# Changes to a helical minibinder against a DUF3168 protein

The target was a DUF3168 domain-containing protein from Alphaproteobacteria. Its site was a face of β-strands bordered by loops, carrying a mixture of nonpolar, polar and charged side chains.

Target sequence: MIEPSLAFRTAIRTRLINDINVTALVSASSILAGSTRPANFPCIMLADVQTQFLGYAAGSQYQARVFVDAHIWAIENGEDTAKSIGFAVMNALRDIPNPEAFAIDELQKSSVRWMKDPDPTKDYTHGVLSLEAVIRWKE

The starting minibinder had 75 residues: DEELRRIADGFAEEYRKWQRRNGPDARMLRIFLSFQSFYLPIPVSPEDARDFEAYLRENGLEFSVDAYEEFLASR

Predicted structure:
Amino acid sequence: MIEPSLAFRTAIRTRLINDINVTALVSASSILAGSTRPANFPCIMLADVQTQFLGYAAGSQYQARVFVDAHIWAIENGEDTAKSIGFAVMNALRDIPNPEAFAIDELQKSSVRWMKDPDPTKDYTHGVLSLEAVIRWKE
Amino acid sequence: DEELRRIADGFAEEYRKWQRRNGPDARMLRIFLSFQSFYLPIPVSPEDARDFEAYLRENGLEFSVDAYEEFLASR
């Protein structure tokens, strides 16, 4: 059994790489997990995973709130491209299959914020979509 | 590394501009901390962002990379 926030991030990535509308805009090889700054554009990076343990649930289960941020970078037609990617991501994540050994009870998506990235080496648009869920598993 | 810190403070400056128009907001603060996470290895959580917003307000401080590091060290 893997760590709950990592299971959540993996489920998100799997849904995104298999969604035709997302992959029409971002190559599956550019939808990554980690905290490494991107080398290819456009890209999605799933980062900032966090677990908040909520304690014991009924039926010998554990419960946690898990967090993942989806970072979007785009150069060509920057803001327009980033917003199109964000919309496709939000649509793809309307419903996520439960990860193995876990049940997702609640899934929330915050609005994406876009801005010109202050990195002077590239003319990026950088967006963040915050994702959180309540997730359960058995001991 | 100095360059990465300067870039991260660019996001803090953008939050300060946003805050002057909209008032403090811990959810928005968390989003700007999340932007920074690719430039500095600083943890981000909703609890930390909420507590940091309160820390800034209680101490009369503005968001900066230095202020967030000071906050994390103090908890």

All structures and binding effects described here were computed, not measured.

In the starting model, binder helix 2 lay across the strands, with I31, F32 and F35 gathered around a patch formed by target R113, M115 and V128. Binder helix 1 reached the target loop around P118, and a binder loop and the start of helix 3 met target Q50 and F67. Each trial was made from the running best and compared with it.

## Trial 1: S34A

Binder S34, in helix 2, made hydrogen bonds to target D48, D69 and H71. With S34A, the binder was expected to bind less tightly, and the starting design was retained. The variant could not be placed reliably on the target. Alanine lacks serine's hydroxyl, so losing those hydrogen bonds was the likely cause.

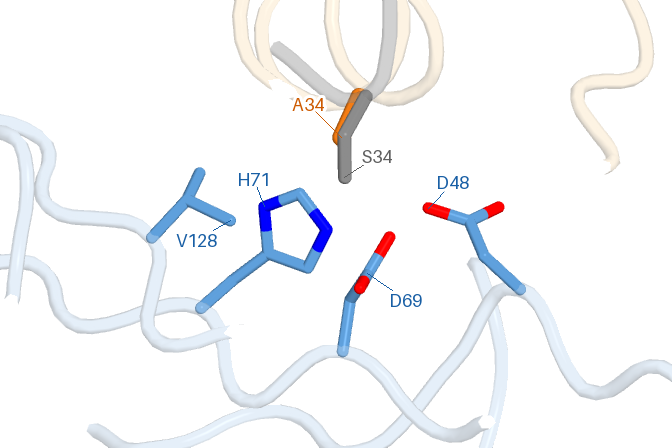
S34A, with the old side chain in gray, the new one in orange, and target D48, D69, H71 and V128 in blue. In every panel, a dashed line is a polar contact in that particular model; the description keeps to bonds found in a majority of the models.

## Trial 2: E13P/A26P

Neither binder E13, in helix 1, nor A26, in helix 2, had a steady contact with the target. Owing to E13P/A26P, the modelled complex strengthened, and this variant became the running best. The prolines made no steady contact either, so the contacts did not explain the gain. Proline restricts the backbone and may have adjusted the binder's shape, but neither change could be credited alone.

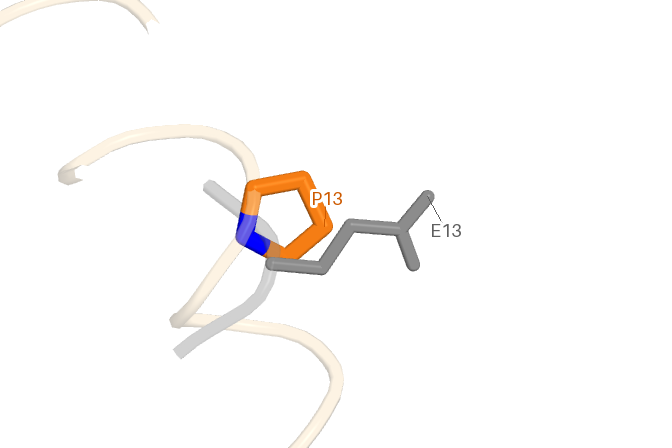
E13P, with no target residue near enough to be drawn.

## Trial 3: Y39Q

Binder Y39, in helix 2, rested against target loop residues R37, D117 and D119 and made a hydrogen bond to D117. Predicted binding after Y39Q deteriorated sharply, and the change was discarded. No dependable pose emerged. Glutamine can form hydrogen bonds, but it probably lacked the reach and flat surface that tyrosine offered these loops.

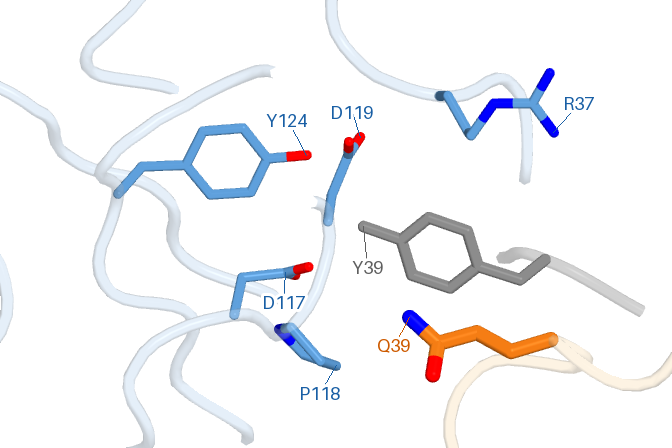
Y39Q, overlaid on the earlier pose, with target R37, D117, P118, D119 and Y124.

## Trial 4: I31V/F38L

In binder helix 2, I31 touched target R113 and V128, while F38 lay against target S35, T36, R37, M45, A47, H71 and W73 and had a backbone hydrogen bond to R37. The computed outcome of I31V/F38L was a large loss of binding, and the pair was dropped. The bound arrangement was uncertain. Both replacements were smaller but still nonpolar, which suggested that shape mattered, although their effects could not be separated.

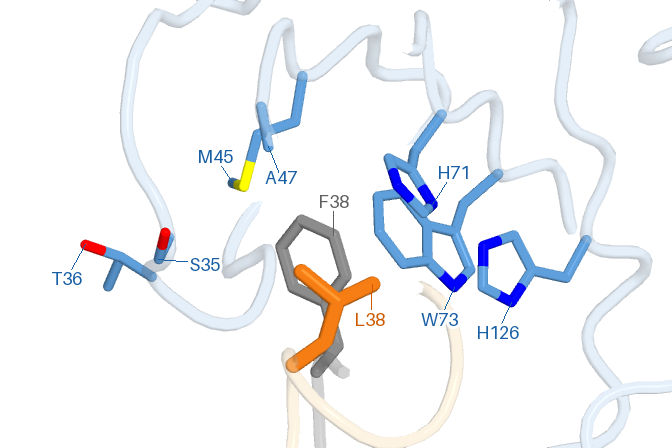
F38L, with target S35, T36, M45, A47, H71, W73 and H126.

## Trial 5: I31Q

Binder I31, which lay against target R113 and V128, was next changed alone. With I31Q, the binder was expected to hold the target less tightly, so isoleucine stayed. The glutamine formed hydrogen bonds to target S130 and the backbone of target S111 and V128, while binder R30 lost its own bond to S130. The new bonds probably failed to repay the cost of taking an amide out of water and giving up nonpolar packing.

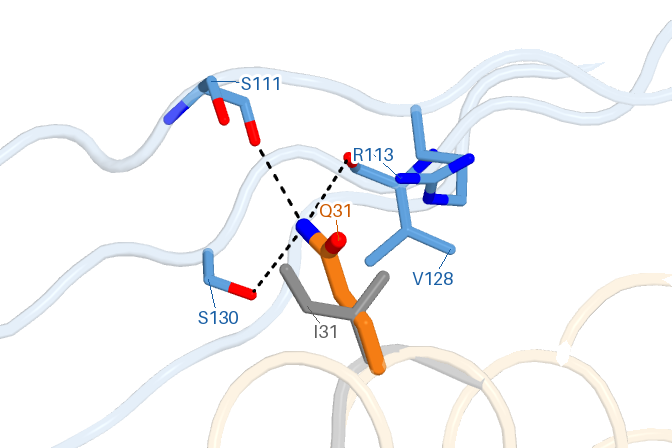
I31Q, with target S111, R113, V128 and S130.

## Trial 6: F35Q

Binder F35, in helix 2, sat among target R113, M115, H126, G127 and V128. Owing to F35Q, the complex was predicted to weaken greatly, and the running best stood. The model gave no trustworthy placement. Because glycine has no side chain, target G127 plausibly left a hollow that an aromatic ring filled better than a flexible, polar group could.

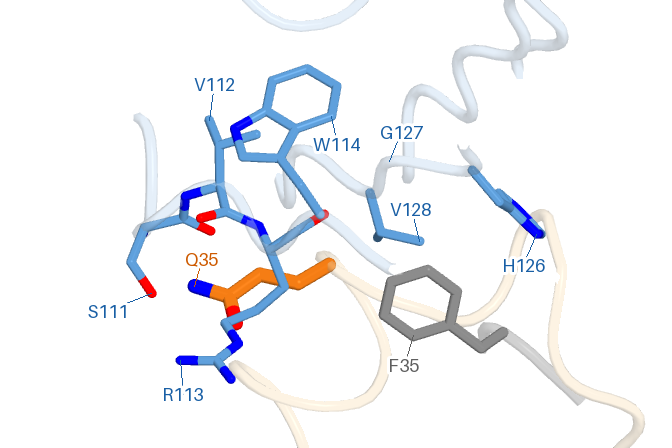
F35Q, overlaid on the earlier pose, with target residues including R113, H126, G127 and V128.

## Trial 7: F38A

Binder F38 had a broad footprint that included target R37, M45, H71 and W73. Computed binding after F38A improved, and the change joined the two prolines in the running best. The alanine touched only target W73. Binder I7 and Y39 also lost their packing against target P120 and R37, respectively, and binder S34 lost its bond to target D48.

These losses did not explain the gain, though a smaller side chain may have let the helix settle with less strain. A residue with many neighbours was not necessarily a helpful one.

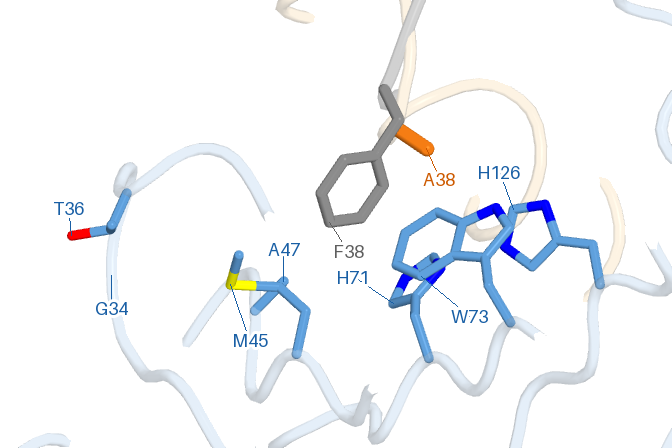
F38A, with target residues including M45, A47, H71 and W73.

## Trial 8: M28A

Binder M28, in helix 2, only grazed target R113. The predicted outcome of M28A was a large loss of binding, and methionine was kept. The alanine had no steady target contact, although binder S34 regained its bond to target D48 and binder Y39 again met target R37. The contacts left the loss unexplained; methionine may have supported the binder's own fold.

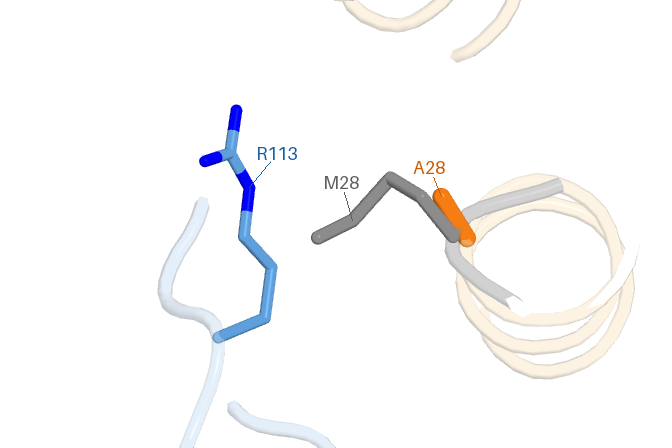
M28A, with target R113.

## Trial 9: F35Y

The ring of binder F35 still lay against target R113, M115, H126, G127 and V128. With F35Y, the binder was expected to bind less tightly, and the change was set aside. Tyrosine preserved most of the packing and made hydrogen bonds to the backbone of target R113 and V128. Its hydroxyl probably cost more to bury than those bonds returned, consistent with the poor showing of polar glutamine here.

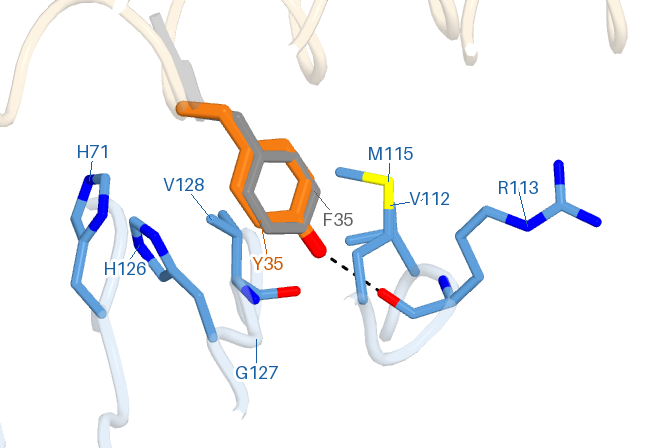
F35Y, with target residues including R113, M115, H126, G127 and V128.

## Trial 10: S34N

In the running best, binder S34 made hydrogen bonds to target D69 and H71. Owing to S34N, the modelled complex weakened greatly, so serine remained. No reliable bound structure was obtained. Taken with the alanine result, this suggested that the position needed a side chain both small and able to form hydrogen bonds.

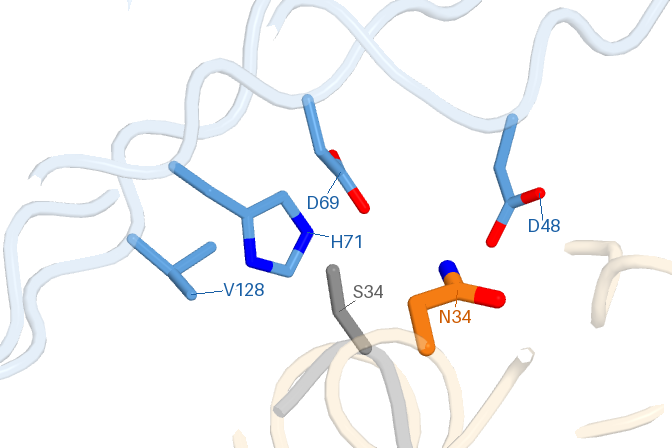
S34N, overlaid on the earlier pose, with target D48, D69, H71 and V128.

## Trial 11: Q36M

Binder Q36, in helix 2, had no lasting contact with the target. Predicted binding after Q36M improved, and the change was carried forward. Methionine likewise made no steady contact, but binder I7 recovered its packing against target P120. The benefit was presumably indirect, perhaps arising from better packing within the binder.

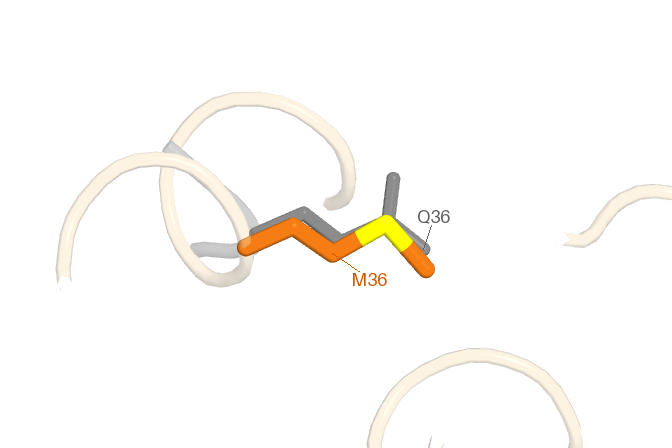
Q36M, with no target residue close enough to be shown.

## Trial 12: I31R

Binder I31 now rested against target S111. The computed outcome of I31R was a large loss of binding, and the running best was unchanged. The variant's position on the target was unresolved. A long, positive side chain may have been hard to accommodate near target R113, at a position where neutral glutamine had also been unfavorable.

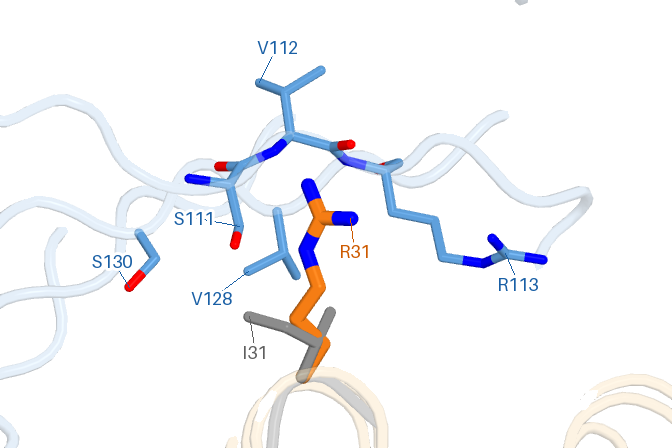
I31R, overlaid on the earlier pose, with target S111, V112, R113, V128 and S130.

## Trial 13: F32Q

Binder F32, in helix 2, leaned on target R113 and M115. With F32Q, weaker binding was expected, and phenylalanine was retained. Glutamine still touched target M115 and formed a hydrogen bond to R113. Elsewhere, binder W18 met target R113, binder S34 and S37 bonded to target D48, and binder S45 lost contact with target Q50. The added contacts apparently did not replace a ring, which can lie favorably against both methionine and arginine.

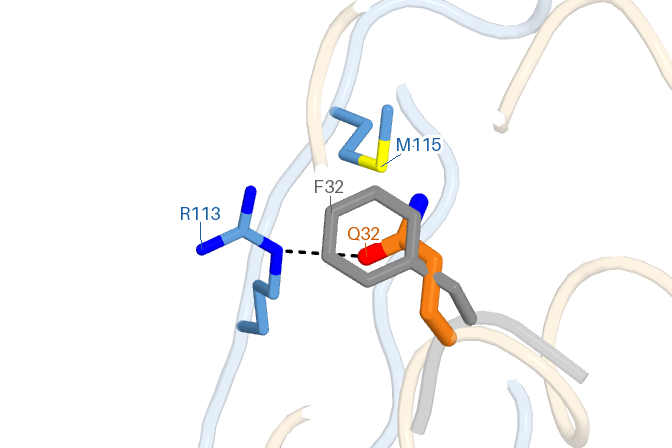
F32Q, with target R113 and M115.

## Trial 14: Y39R

Binder Y39 now lay against target D117 and kept its hydrogen bond to it. Owing to Y39R, the complex was predicted to weaken severely, and the change was rejected. Although arginine could in principle pair with aspartate, no convincing pose was found. As with glutamine, the likely problem was the loss of a rigid ring holding a hydrogen-bonding group in place.

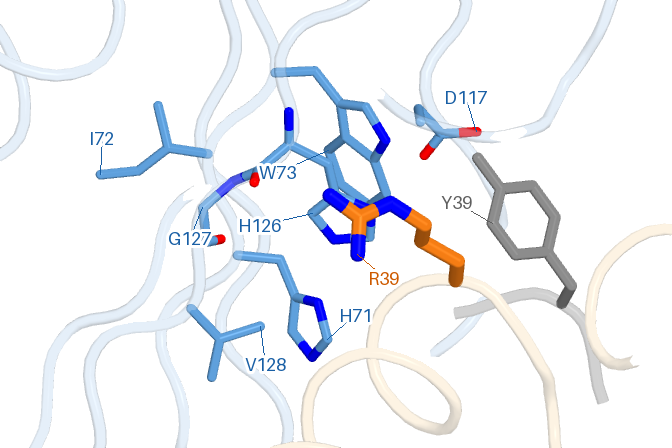
Y39R, overlaid on the earlier pose, with target residues including H71, W73, D117 and H126.

## Trial 15: R27N/S45D

Binder R27, in helix 2, just brushed target S110, and binder S45, in a loop, touched target Q50. Modelled binding after R27N/S45D deteriorated sharply, and neither change was kept. The new contacts could not be established. Both changes made the binder more negative, which may have suited a site bearing several aspartates poorly, but neither was tested alone.

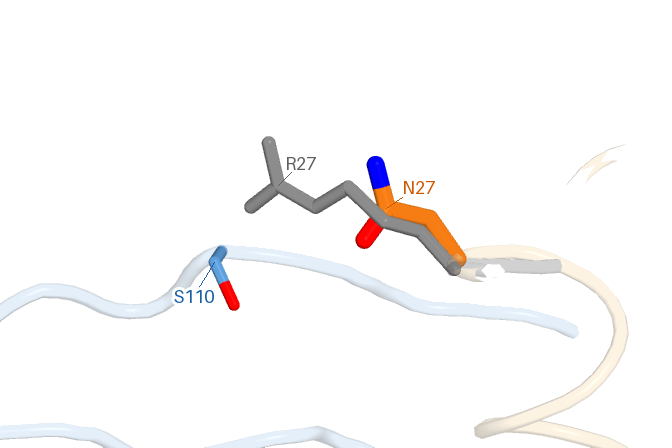
R27N, overlaid on the earlier pose, with target S110.

## Trial 16: I31D/S34E

Binder I31 touched target S111, and binder S34 bonded to target D69 and H71. The predicted outcome of I31D/S34E was a large loss of binding, and the pair was discarded. The model found no secure placement. Burying a charge at position 31, or bringing a larger, acidic residue near target D69, could each have contributed.

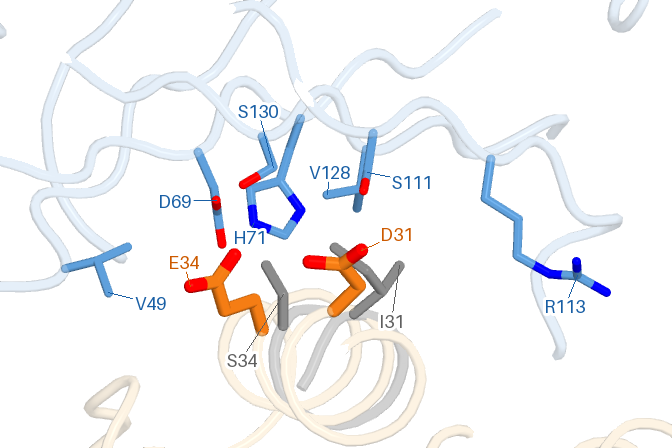
I31D/S34E, overlaid on the earlier pose, with target residues including D69, H71, S111 and V128.

## The final design: E13P/A26P/Q36M/F38A

The best design overall came from trial 11 and was predicted to bind far better than the starting design.

Final sequence: DEELRRIADGFAPEYRKWQRRNGPDPRMLRIFLSFMSAYLPIPVSPEDARDFEAYLRENGLEFSVDAYEEFLASR

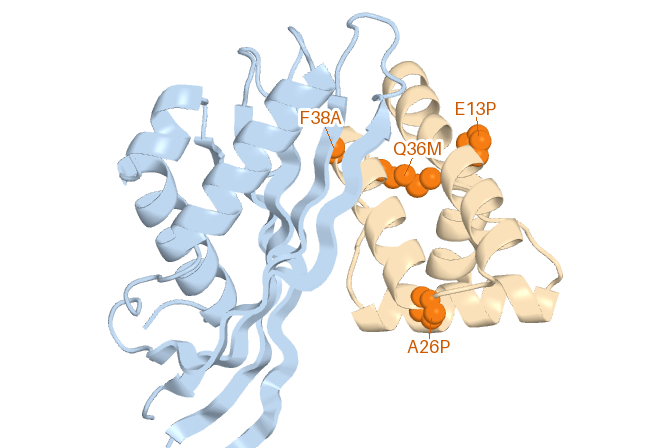
The final complex, with the target in pale blue, the binder in pale orange and the side chains that differ from the start as orange spheres.

## What the predictions favored

Binder helix 2 carried the core of the interface. The predictions favored phenylalanine at positions 32 and 35, against target R113 and M115, with nonpolar isoleucine at 31. They also favored a small hydroxyl side chain at 34 for target D69 and H71, tyrosine at 39 for target D117, and alanine over phenylalanine at 38, beside target W73. Methionines at binder positions 28 and 36, and the proline pair at 13 and 26, were preferred despite little or no target contact.

Other contacts appeared in the final model but were never varied. Binder R30 formed a salt bridge with target D69, and binder I7, F11 and E14 covered target M115 and the loop from P118 to P120. Binder V44, P46 and E47 lay along target V49, Q50, Q52 and F67.

The predictions disfavored polar replacements at binder positions 31, 32 and 35, even those that added hydrogen bonds. They also argued against enlarging binder S34 or removing its hydroxyl, trimming M28 to alanine, and exchanging Y39 for a flexible polar or charged side chain.